# Reading a Nanobody Interface: DUF5348 from Bacillales

## The target and its site

The target is a DUF5348 domain-containing protein from Bacillales; the sequence shown may be one domain of it.

Target sequence: MRYAHVKELDRPLFELKDRIASVLDKVDHSYENIEYDRDNEEDVFLADEFRRIIDKLSQVENDLNYLKKPITEVGILHKNELGRYETENGTYFTSGSPIEAFIYDSWDENYRWVKSRIDHKNGDYYLYGHDDVKLGGLKVRIRG

The binder is a nanobody, a single antibody domain that grips its target mostly through three loops, CDR1, CDR2 and CDR3. Both chains are numbered sequentially along the sequences shown.

Starting binder sequence: EVQLVESGGGLVQAGGSLRLSCVASGITSLPLHMAWYRQPPGNERDWVATILGSETYYADSVKGRFTVSRDNAKNTLYLQMNSLEPEDTATYYCWDQKHKIWGQGTLVTVSS

Modelled complex:
Amino acid sequence: MRYAHVKELDRPLFELKDRIASVLDKVDHSYENIEYDRDNEEDVFLADEFRRIIDKLSQVENDLNYLKKPITEVGILHKNELGRYETENGTYFTSGSPIEAFIYDSWDENYRWVKSRIDHKNGDYYLYGHDDVKLGGLKVRIRG
Amino acid sequence: EVQLVESGGGLVQAGGSLRLSCVASGITSLPLHMAWYRQPPGNERDWVATILGSETYYADSVKGRFTVSRDNAKNTLYLQMNSLEPEDTATYYCWDQKHKIWGQGTLVTVSS
Repeated sequence: MRYAHVKELDRPLFELKDRIASVLDKVDHSYENIEYDRDNEEDVFLADEFRRIIDKLSQVENDLNYLKKPITEVGILHKNELGRYETENGTYFTSGSPIEAFIYDSWDENYRWVKSRIDHKNGDYYLYGHDDVKLGGLKVRIRG
Repeated sequence: EVQLVESGGGLVQAGGSLRLSCVASGITSLPLHMAWYRQPPGNERDWVATILGSETYYADSVKGRFTVSRDNAKNTLYLQMNSLEPEDTATYYCWDQKHKIWGQGTLVTVSS
């Protein structure tokens, strides 16, 4: 048996996303909407367990929805006069802004795109999980 | 141990030119992503130019005047600075985005 190539996972994962969405629709995408008999101890147990499962499924749906969005901009970051980073097209970022950055990965021993976000601490902005990467001149892309 | 050593700074009149060099040692080749930064007196380091493989990028304040390049045989990064202005006065630093190291800097002073 051969393992799947990454390109072979695209269709199965997005078909799974659609099935996950159908399950989440049954509770209007909120685990607080699970109905159960509060006097039935097995219902209470399953409601607790299904809350955790529904939360994980929602995260999977969000990640797959994110990856389905097209790349709408590729650009280079620079710090503007207000101390925020922006691309050459004037798209700027605030704390929590999602971004993909082209950086060196020591495990892969190569440059690759990394999903992250711009965050703020100690009066300056940084790439979440990569606070030793300089943002000036960094190649980034945005999904729309 | 990877080390970066900048050189080529000095005093120059406005309108003049300088070429800065950054020699990397302790590696067999320059990383894909190298950059120049500058720190004007009393200010923070500002991004100037990036080279990413064959692609080059520049801050708006230096576009058309500065050119970043590399010589992989010499493990050297260059910054050609033309039409220098007093606002270009700063200590210029080489940055290695892979190894996360700075050079010691080279001072450029542009007199009016």

The site combines strands, which carry target residues such as Ile76, Lys79, Phe102, Tyr111, Leu138 and Lys139, with a loop running from Asp132 to Gly136. Greasy, aromatic and charged patches lie side by side. In the starting model, the binder's Glu44 and Glu55 form salt bridges with target Lys79 and Lys139, while its Trp47 lies over His78, Gly136 and Gly137.

Everything here, structures and outcomes alike, comes from computation; nothing was measured in a laboratory.

Each trial alters the baseline, the best design so far, which at first is the starting binder.

## CDR1 and CDR2 beside Phe102, Tyr111 and Gly136

In CDR1, Pro31 makes only slight contact with target Tyr111, while its neighbor Leu32 packs against that ring. The first trial combines Pro31 to Leu with Leu32 to Ile. True or false: this variant binds the target less tightly than the baseline does?

True; it is predicted to bind far less tightly, so the baseline stays. The model finds no placement it can trust, leaving no new contacts to read. Losing proline's rigidity may disturb the loop, but the pair cannot be separated here.

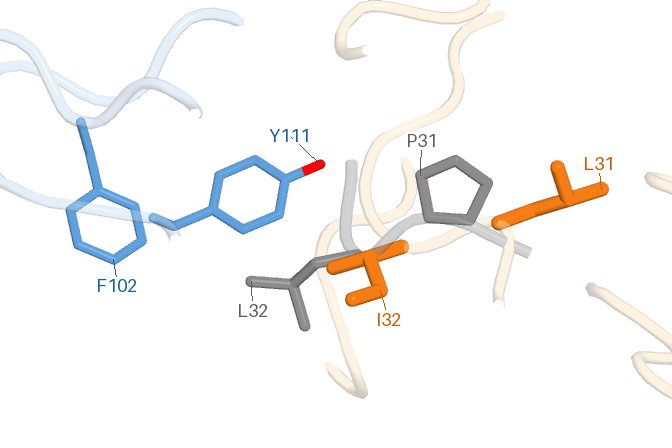
Pro31 to Leu and Leu32 to Ile near target Phe102 and Tyr111, with the old side chains gray, the new ones orange and the target blue. Each close-up shows one of several predicted models, with close polar atoms joined by dashes; only those that persist from model to model count as bonds in the text.

Leu32 to Ile appears again, now with Leu52 to Met in CDR2. Leu32 packs on target Tyr111, and Leu52 covers Phe102 and Lys139. What happens to affinity for the target when both mutations are introduced?

Predicted affinity falls sharply, and neither mutation is kept. Again the modelled complex is too uncertain to show where the new side chains sit. Both swaps exchange one greasy residue for another, so simple chemistry does not explain so large a loss.

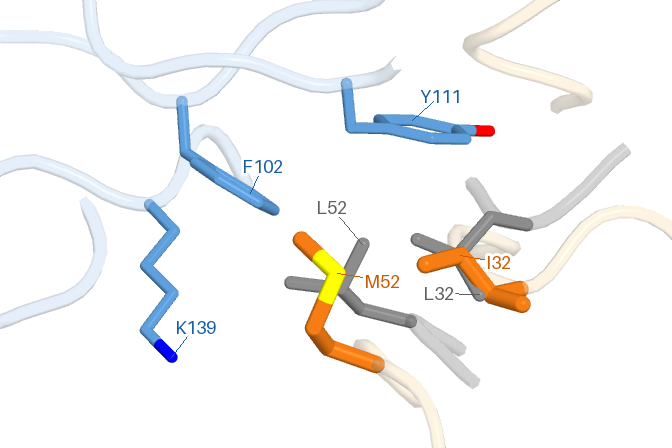
Leu32 to Ile and Leu52 to Met, with target Phe102, Tyr111 and Lys139.

The next trial joins Pro31 to Phe with Thr50 to Val. Pro31 grazes target Tyr111; Thr50, in CDR2, lightly touches Gly136 and Gly137. Does the pair give this binder better affinity than the baseline has?

No, the prediction is much poorer affinity, and the baseline is unchanged. No dependable pose emerges. The old contacts were slight, so they say little about the cause, and the two mutations remain entangled.

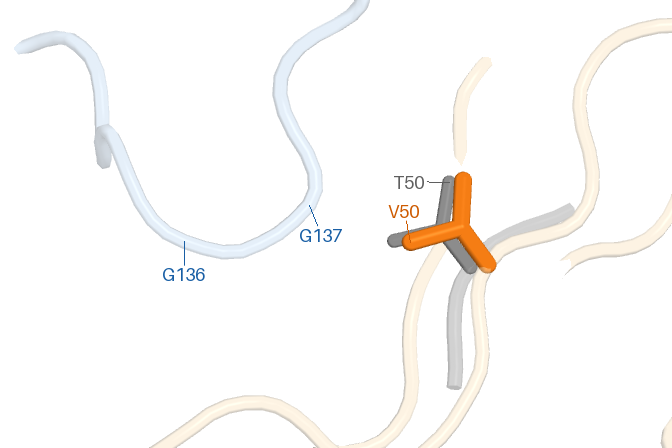
Thr50 to Val beside target Gly136 and Gly137.

## Position 57 at Ile76, position 33 at Tyr111

Tyr57, in CDR2, packs on target Ile76. This trial changes Tyr57 to Trp, a larger aromatic residue. True or false: the variant binds less tightly than the baseline?

True; binding is predicted to be plainly weaker, and Tyr57 stays. Yet Trp57 still packs on Ile76, and elsewhere His33 gains contact with Leu138 and Thr50 with Gly137. The contacts do not explain the loss.

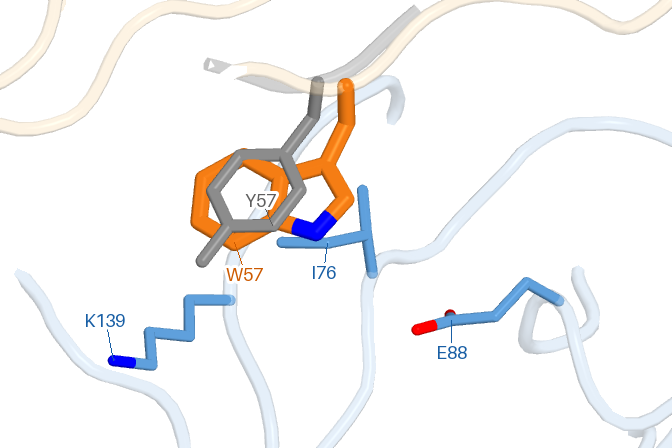
Tyr57 to Trp, with target Ile76, Glu88 and Lys139.

In CDR1, His33 packs on target Tyr111 and also forms a hydrogen bond to it through the binder's own backbone. What happens to affinity when His33 to Phe is introduced?

Predicted affinity rises, a plain gain, and Phe33 joins the baseline. It keeps both contacts with Tyr111 and adds packing on Leu138. Thr50 now makes a side-chain hydrogen bond to the backbone of Gly137, while Gln97 moves from Val133 and Lys134 to Ile103 and Tyr104. A likely reason is that phenylalanine, less polar than histidine, suits greasy Leu138 better.

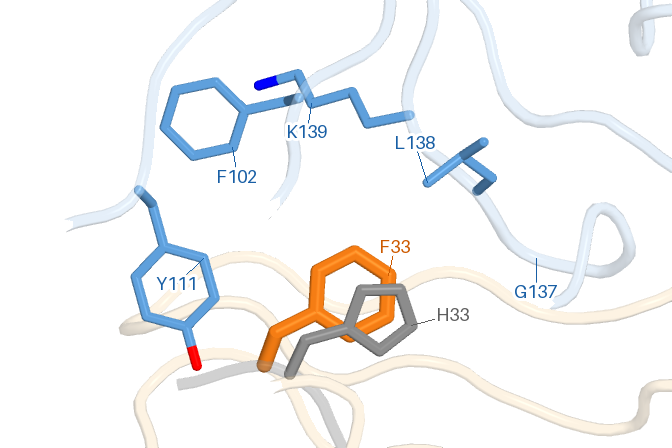
His33 to Phe, with target Phe102, Tyr111, Gly137, Leu138 and Lys139.

Position 57 returns, this time as Tyr57 to Val. The tyrosine still packs on Ile76. Does this smaller, greasy residue give better affinity than the baseline has?

No, affinity is predicted to be far poorer, and Tyr57 remains. The model offers no reliable position for Val57. Valine has no ring and may cover too little of the surface near Ile76, though the Trp result shows that an aromatic ring alone is not enough.

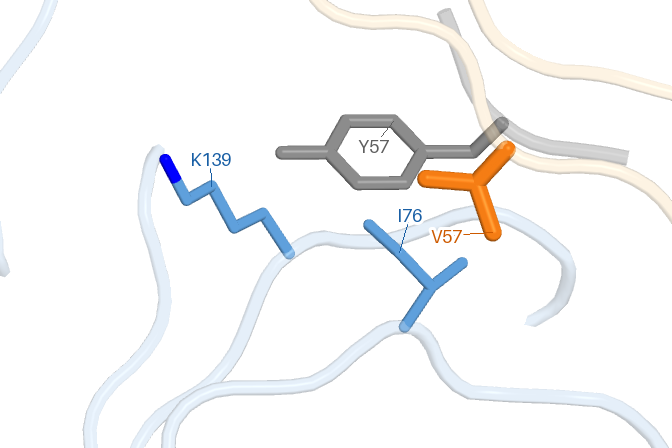
Tyr57 to Val, with target Ile76 and Lys139.

Now the new Phe33 is itself replaced, by Arg. The phenylalanine packs on target Tyr111 and Leu138, and its backbone bonds to Tyr111. True or false: the Phe33 to Arg variant binds less tightly than the baseline?

True; the predicted loss is large, and Phe33 is retained. No trustworthy pose shows where Arg33 goes. The probable trouble is a positive charge placed where a greasy side chain had met Leu138.

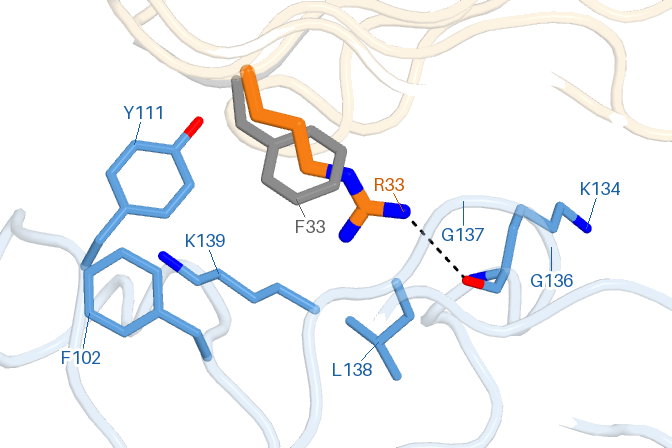
Phe33 to Arg, with target Phe102, Tyr111, Lys134, Gly136, Gly137, Leu138 and Lys139.

## CDR3 along Asp132 to Leu138

Two CDR3 residues change together: Gln97 to Tyr and Lys100 to Leu. Gln97 packs on target Ile103 and its side chain bonds to the backbone of Tyr104; Lys100 packs on Asp132 and Val133. What happens to affinity?

It is predicted to rise plainly, and both mutations enter the baseline. Tyr97 packs on Val133 and Leu138, with side-chain hydrogen bonds to the backbone of Gly136 and Leu138. Leu100 keeps Val133 but leaves Asp132. Phe33 gains Phe102, although the backbone bonds from residues 32 and 33 to Tyr111 disappear. Tyrosine can offer both a ring and a hydroxyl, which may help here, but the pair shares the credit.

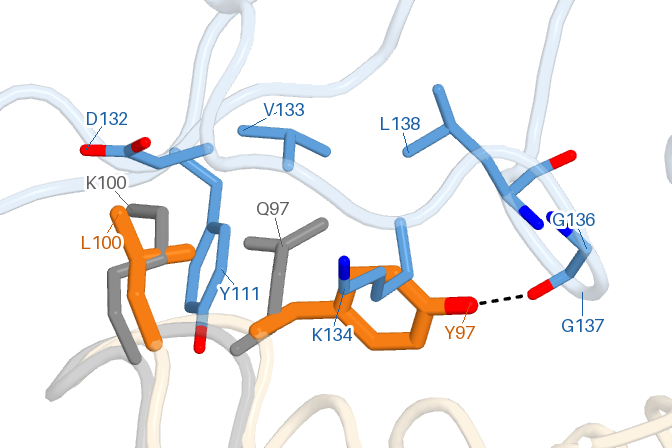
Gln97 to Tyr and Lys100 to Leu, with target Tyr111, Asp132, Val133, Lys134, Gly136, Gly137 and Leu138.

What if Tyr97 goes back to Gln while Leu100 stays? This trial does that and adds Leu30 to Phe in CDR1, where Leu30 has no steady target contact. Tyr97 holds Val133, Leu138 and the backbone of Gly136 and Leu138. Does the pair improve on the baseline's affinity?

No, affinity is predicted to be plainly poorer, and neither mutation is adopted. Gln97 has only glancing contacts, and Phe30 still finds no steady partner. The loss of tyrosine's ring is the likelier cause, though the trial does not isolate it.

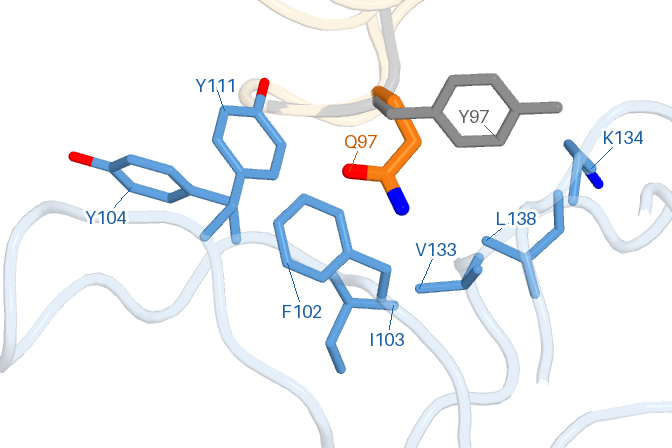
Tyr97 to Gln, with target Phe102, Ile103, Tyr104, Tyr111, Val133, Lys134 and Leu138.

The following trial pairs Leu52 to Ile, in CDR2, with Leu100 to Glu, in CDR3. Leu52 covers target Phe102 and Lys139; Leu100 packs on Val133. True or false: this variant binds less tightly than the baseline?

True; predicted binding is plainly weaker, and both leucines stay. Ile52 keeps Lys139 but loses Phe102. Glu100 lies against Asp132, and two negative charges there probably repel each other. How much each mutation costs is unknown.

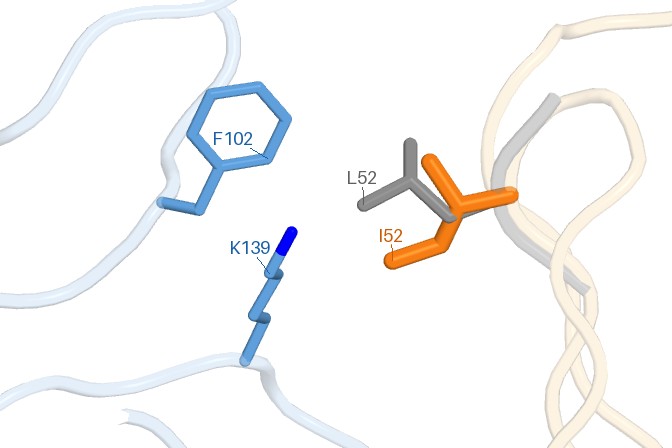
Leu52 to Ile, with target Phe102 and Lys139.

Tyr97 is tested alone next, as Tyr97 to Asn. The tyrosine packs on Val133 and Leu138 and bonds to the backbone of Gly136 and Leu138. What happens to affinity?

Predicted affinity falls plainly, so Tyr97 remains. Asn97 makes a hydrogen bond to Tyr111 instead, and Phe33 loses Phe102. Asparagine is small and has no ring, so it probably cannot replace the greasy packing.

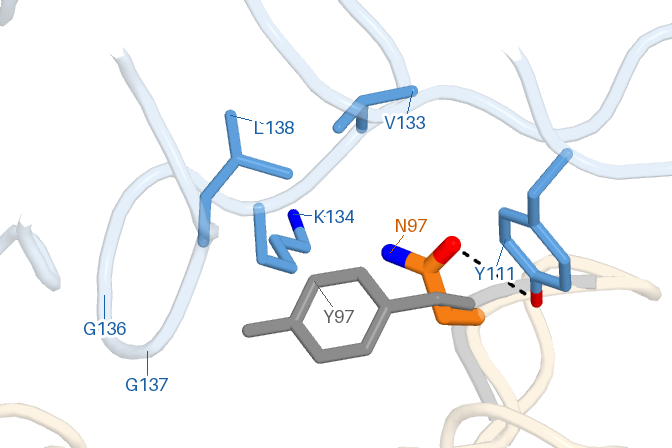
Tyr97 to Asn, with target Tyr111, Val133, Lys134, Gly136, Gly137 and Leu138.

Trp95, also in CDR3, packs on target Lys134. Here Trp95 to Glu accompanies Tyr97 to Trp, which replaces the ring that meets Val133 and Leu138. Does the combination give better affinity than the baseline has?

No, much poorer affinity is predicted, and the baseline holds. The new pose is too uncertain to interpret. Glutamate could in principle attract Lys134, but it lacks tryptophan's broad aromatic surface, which may matter more. Trp97 could also be at fault.

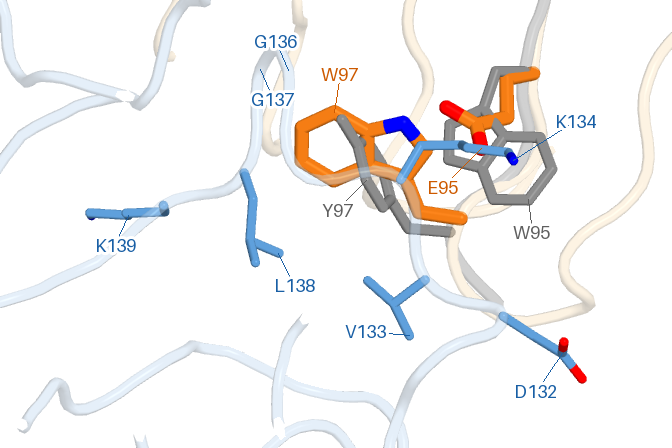
Trp95 to Glu and Tyr97 to Trp, laid onto the earlier design's pose, with target Asp132, Val133, Lys134, Gly136, Gly137, Leu138 and Lys139.

## Across the loops, from Tyr111 to Asp132

Back in CDR1, Leu32 to Gln is joined by Phe33 to Trp. Leu32 packs on Tyr111; Phe33 packs on Phe102, Tyr111 and Leu138. True or false: the variant binds less tightly than the baseline?

True; a large loss is predicted, and neither mutation is carried forward. Trp33 keeps all three partners and adds Lys139, but Gln32 only skims Tyr111. Leu52 loses Phe102, and Tyr97 loses Val133 and its bond to Leu138. The bulkier tryptophan may push neighbors aside, though Gln32 could contribute.

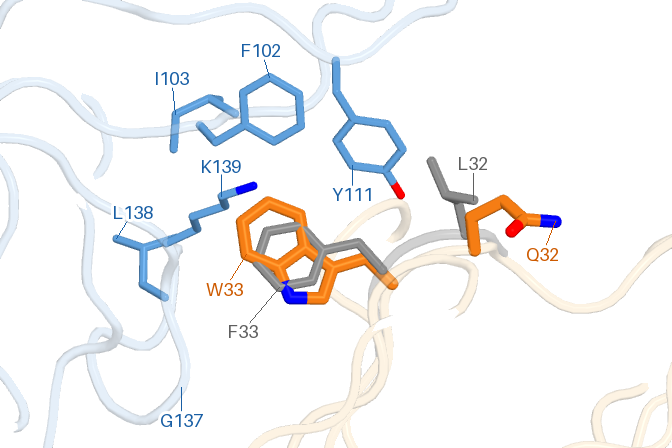
Leu32 to Gln and Phe33 to Trp, with target Phe102, Ile103, Tyr111, Gly137, Leu138 and Lys139.

Next, Leu52 to Met is combined with Leu100 to Arg. Leu52 touches Phe102 and Lys139, and Leu100 touches Val133. What happens to affinity when arginine arrives near Asp132?

Affinity is predicted to fall plainly, and the baseline stands. Met52 keeps both old contacts. Arg100 forms a salt bridge with Asp132, packs on Asp132 and Val133, and bonds to the backbone of Tyr104. Yet Phe33 loses Phe102, and Tyr97 loses its bond to Leu138. Those losses may outweigh the new charge pairing.

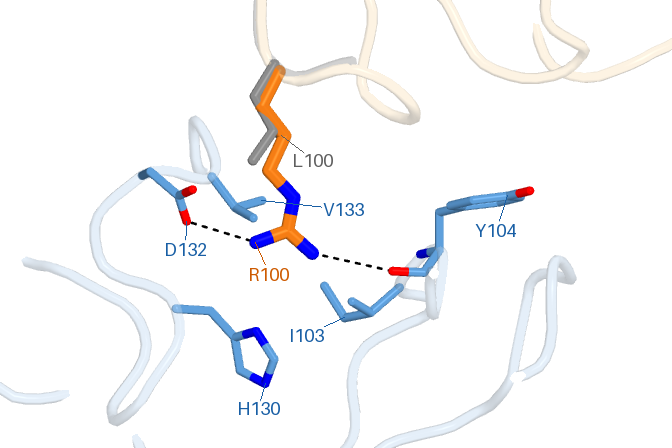
Leu100 to Arg, with target Ile103, Tyr104, His130, Asp132 and Val133.

Leu32 to Ile is now tried on its own. Leu32 packs on target Tyr111. Does the mutation give better affinity than the baseline has?

No, about equal affinity is predicted, and the baseline keeps Leu32. Ile32 packs on Tyr111 as well, as expected of a greasy residue of similar size. This hints that the partners mattered more in the two early trials with Ile32, although those used a different baseline.

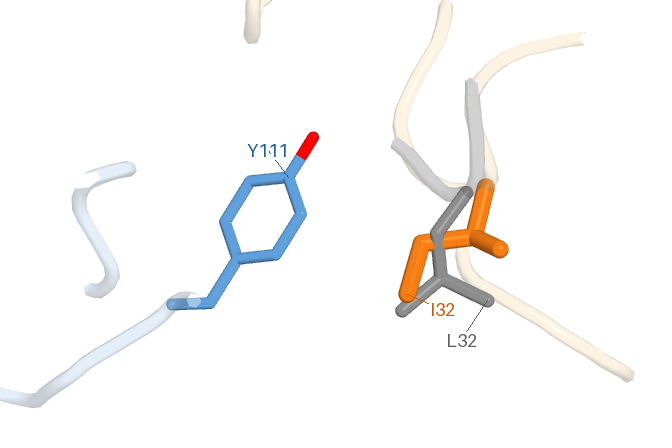
Leu32 to Ile beside target Tyr111.

Leu100 to Gln also stands alone, replacing a greasy side chain that packs on Val133 with a polar one. True or false: this variant binds less tightly than the baseline?

True; it is predicted to bind plainly less tightly, and Leu100 stays. Gln100 packs on Asp132 and Val133 and bonds to the backbone of Val133, while Tyr97 gains Lys134 but loses its bond to Leu138. A polar side chain probably suits the spot by Val133 less well, even with an added hydrogen bond.

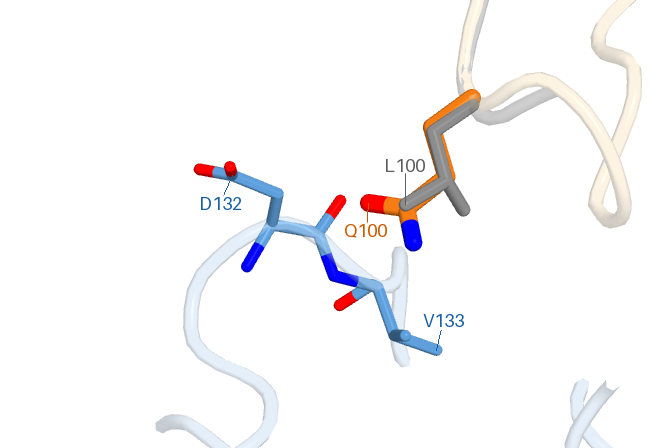
Leu100 to Gln, with target Asp132 and Val133.

## The design that stands, and what the site wants

The overall best is the baseline with Phe33, Tyr97 and Leu100, predicted to bind far more tightly than the starting design.

Final binder sequence: EVQLVESGGGLVQAGGSLRLSCVASGITSLPLFMAWYRQPPGNERDWVATILGSETYYADSVKGRFTVSRDNAKNTLYLQMNSLEPEDTATYYCWDYKHLIWGQGTLVTVSS

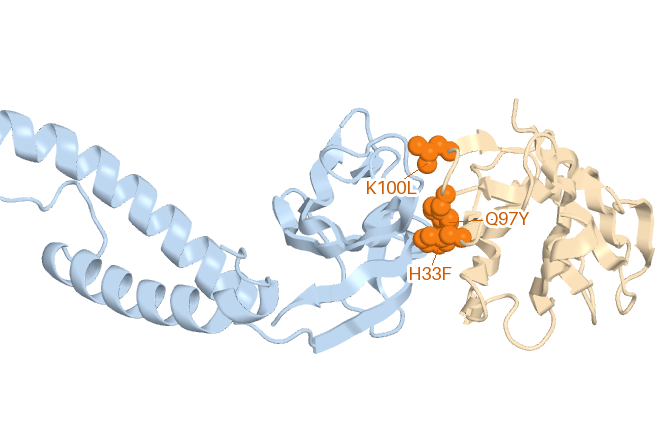
The whole final complex, with the target pale blue, the binder pale orange and the side chains that differ from the start shown as orange spheres.

The predictions favor a greasy, aromatic center with charge pairs around it. At position 33, phenylalanine does best, meeting Phe102, Tyr111 and Leu138; arginine fares badly, and so does tryptophan when paired with Gln32. Position 32 accepts leucine or isoleucine against Tyr111.

At position 97, tyrosine is favored for combining packing on Val133 and Leu138 with bonds to the target backbone. Asparagine alone is worse, and glutamine and tryptophan lost in company. Position 100 favors leucine on Val133: glutamine alone is worse, and the charged replacements also lost, though alongside changes at 52. Position 57 favors tyrosine over both tryptophan and valine.

Leu52, over Phe102 and Lys139, and Trp95, on Lys134, are best kept, though neither was tested alone. Glu44 and Glu55 still pair with Lys79 and Lys139, and Trp47 still covers the nearby strand and glycines; these were never varied, so their value is inferred from contacts only. Above all, the predictions advise against trading greasy contact near Val133 and Leu138 for a new polar bond or salt bridge.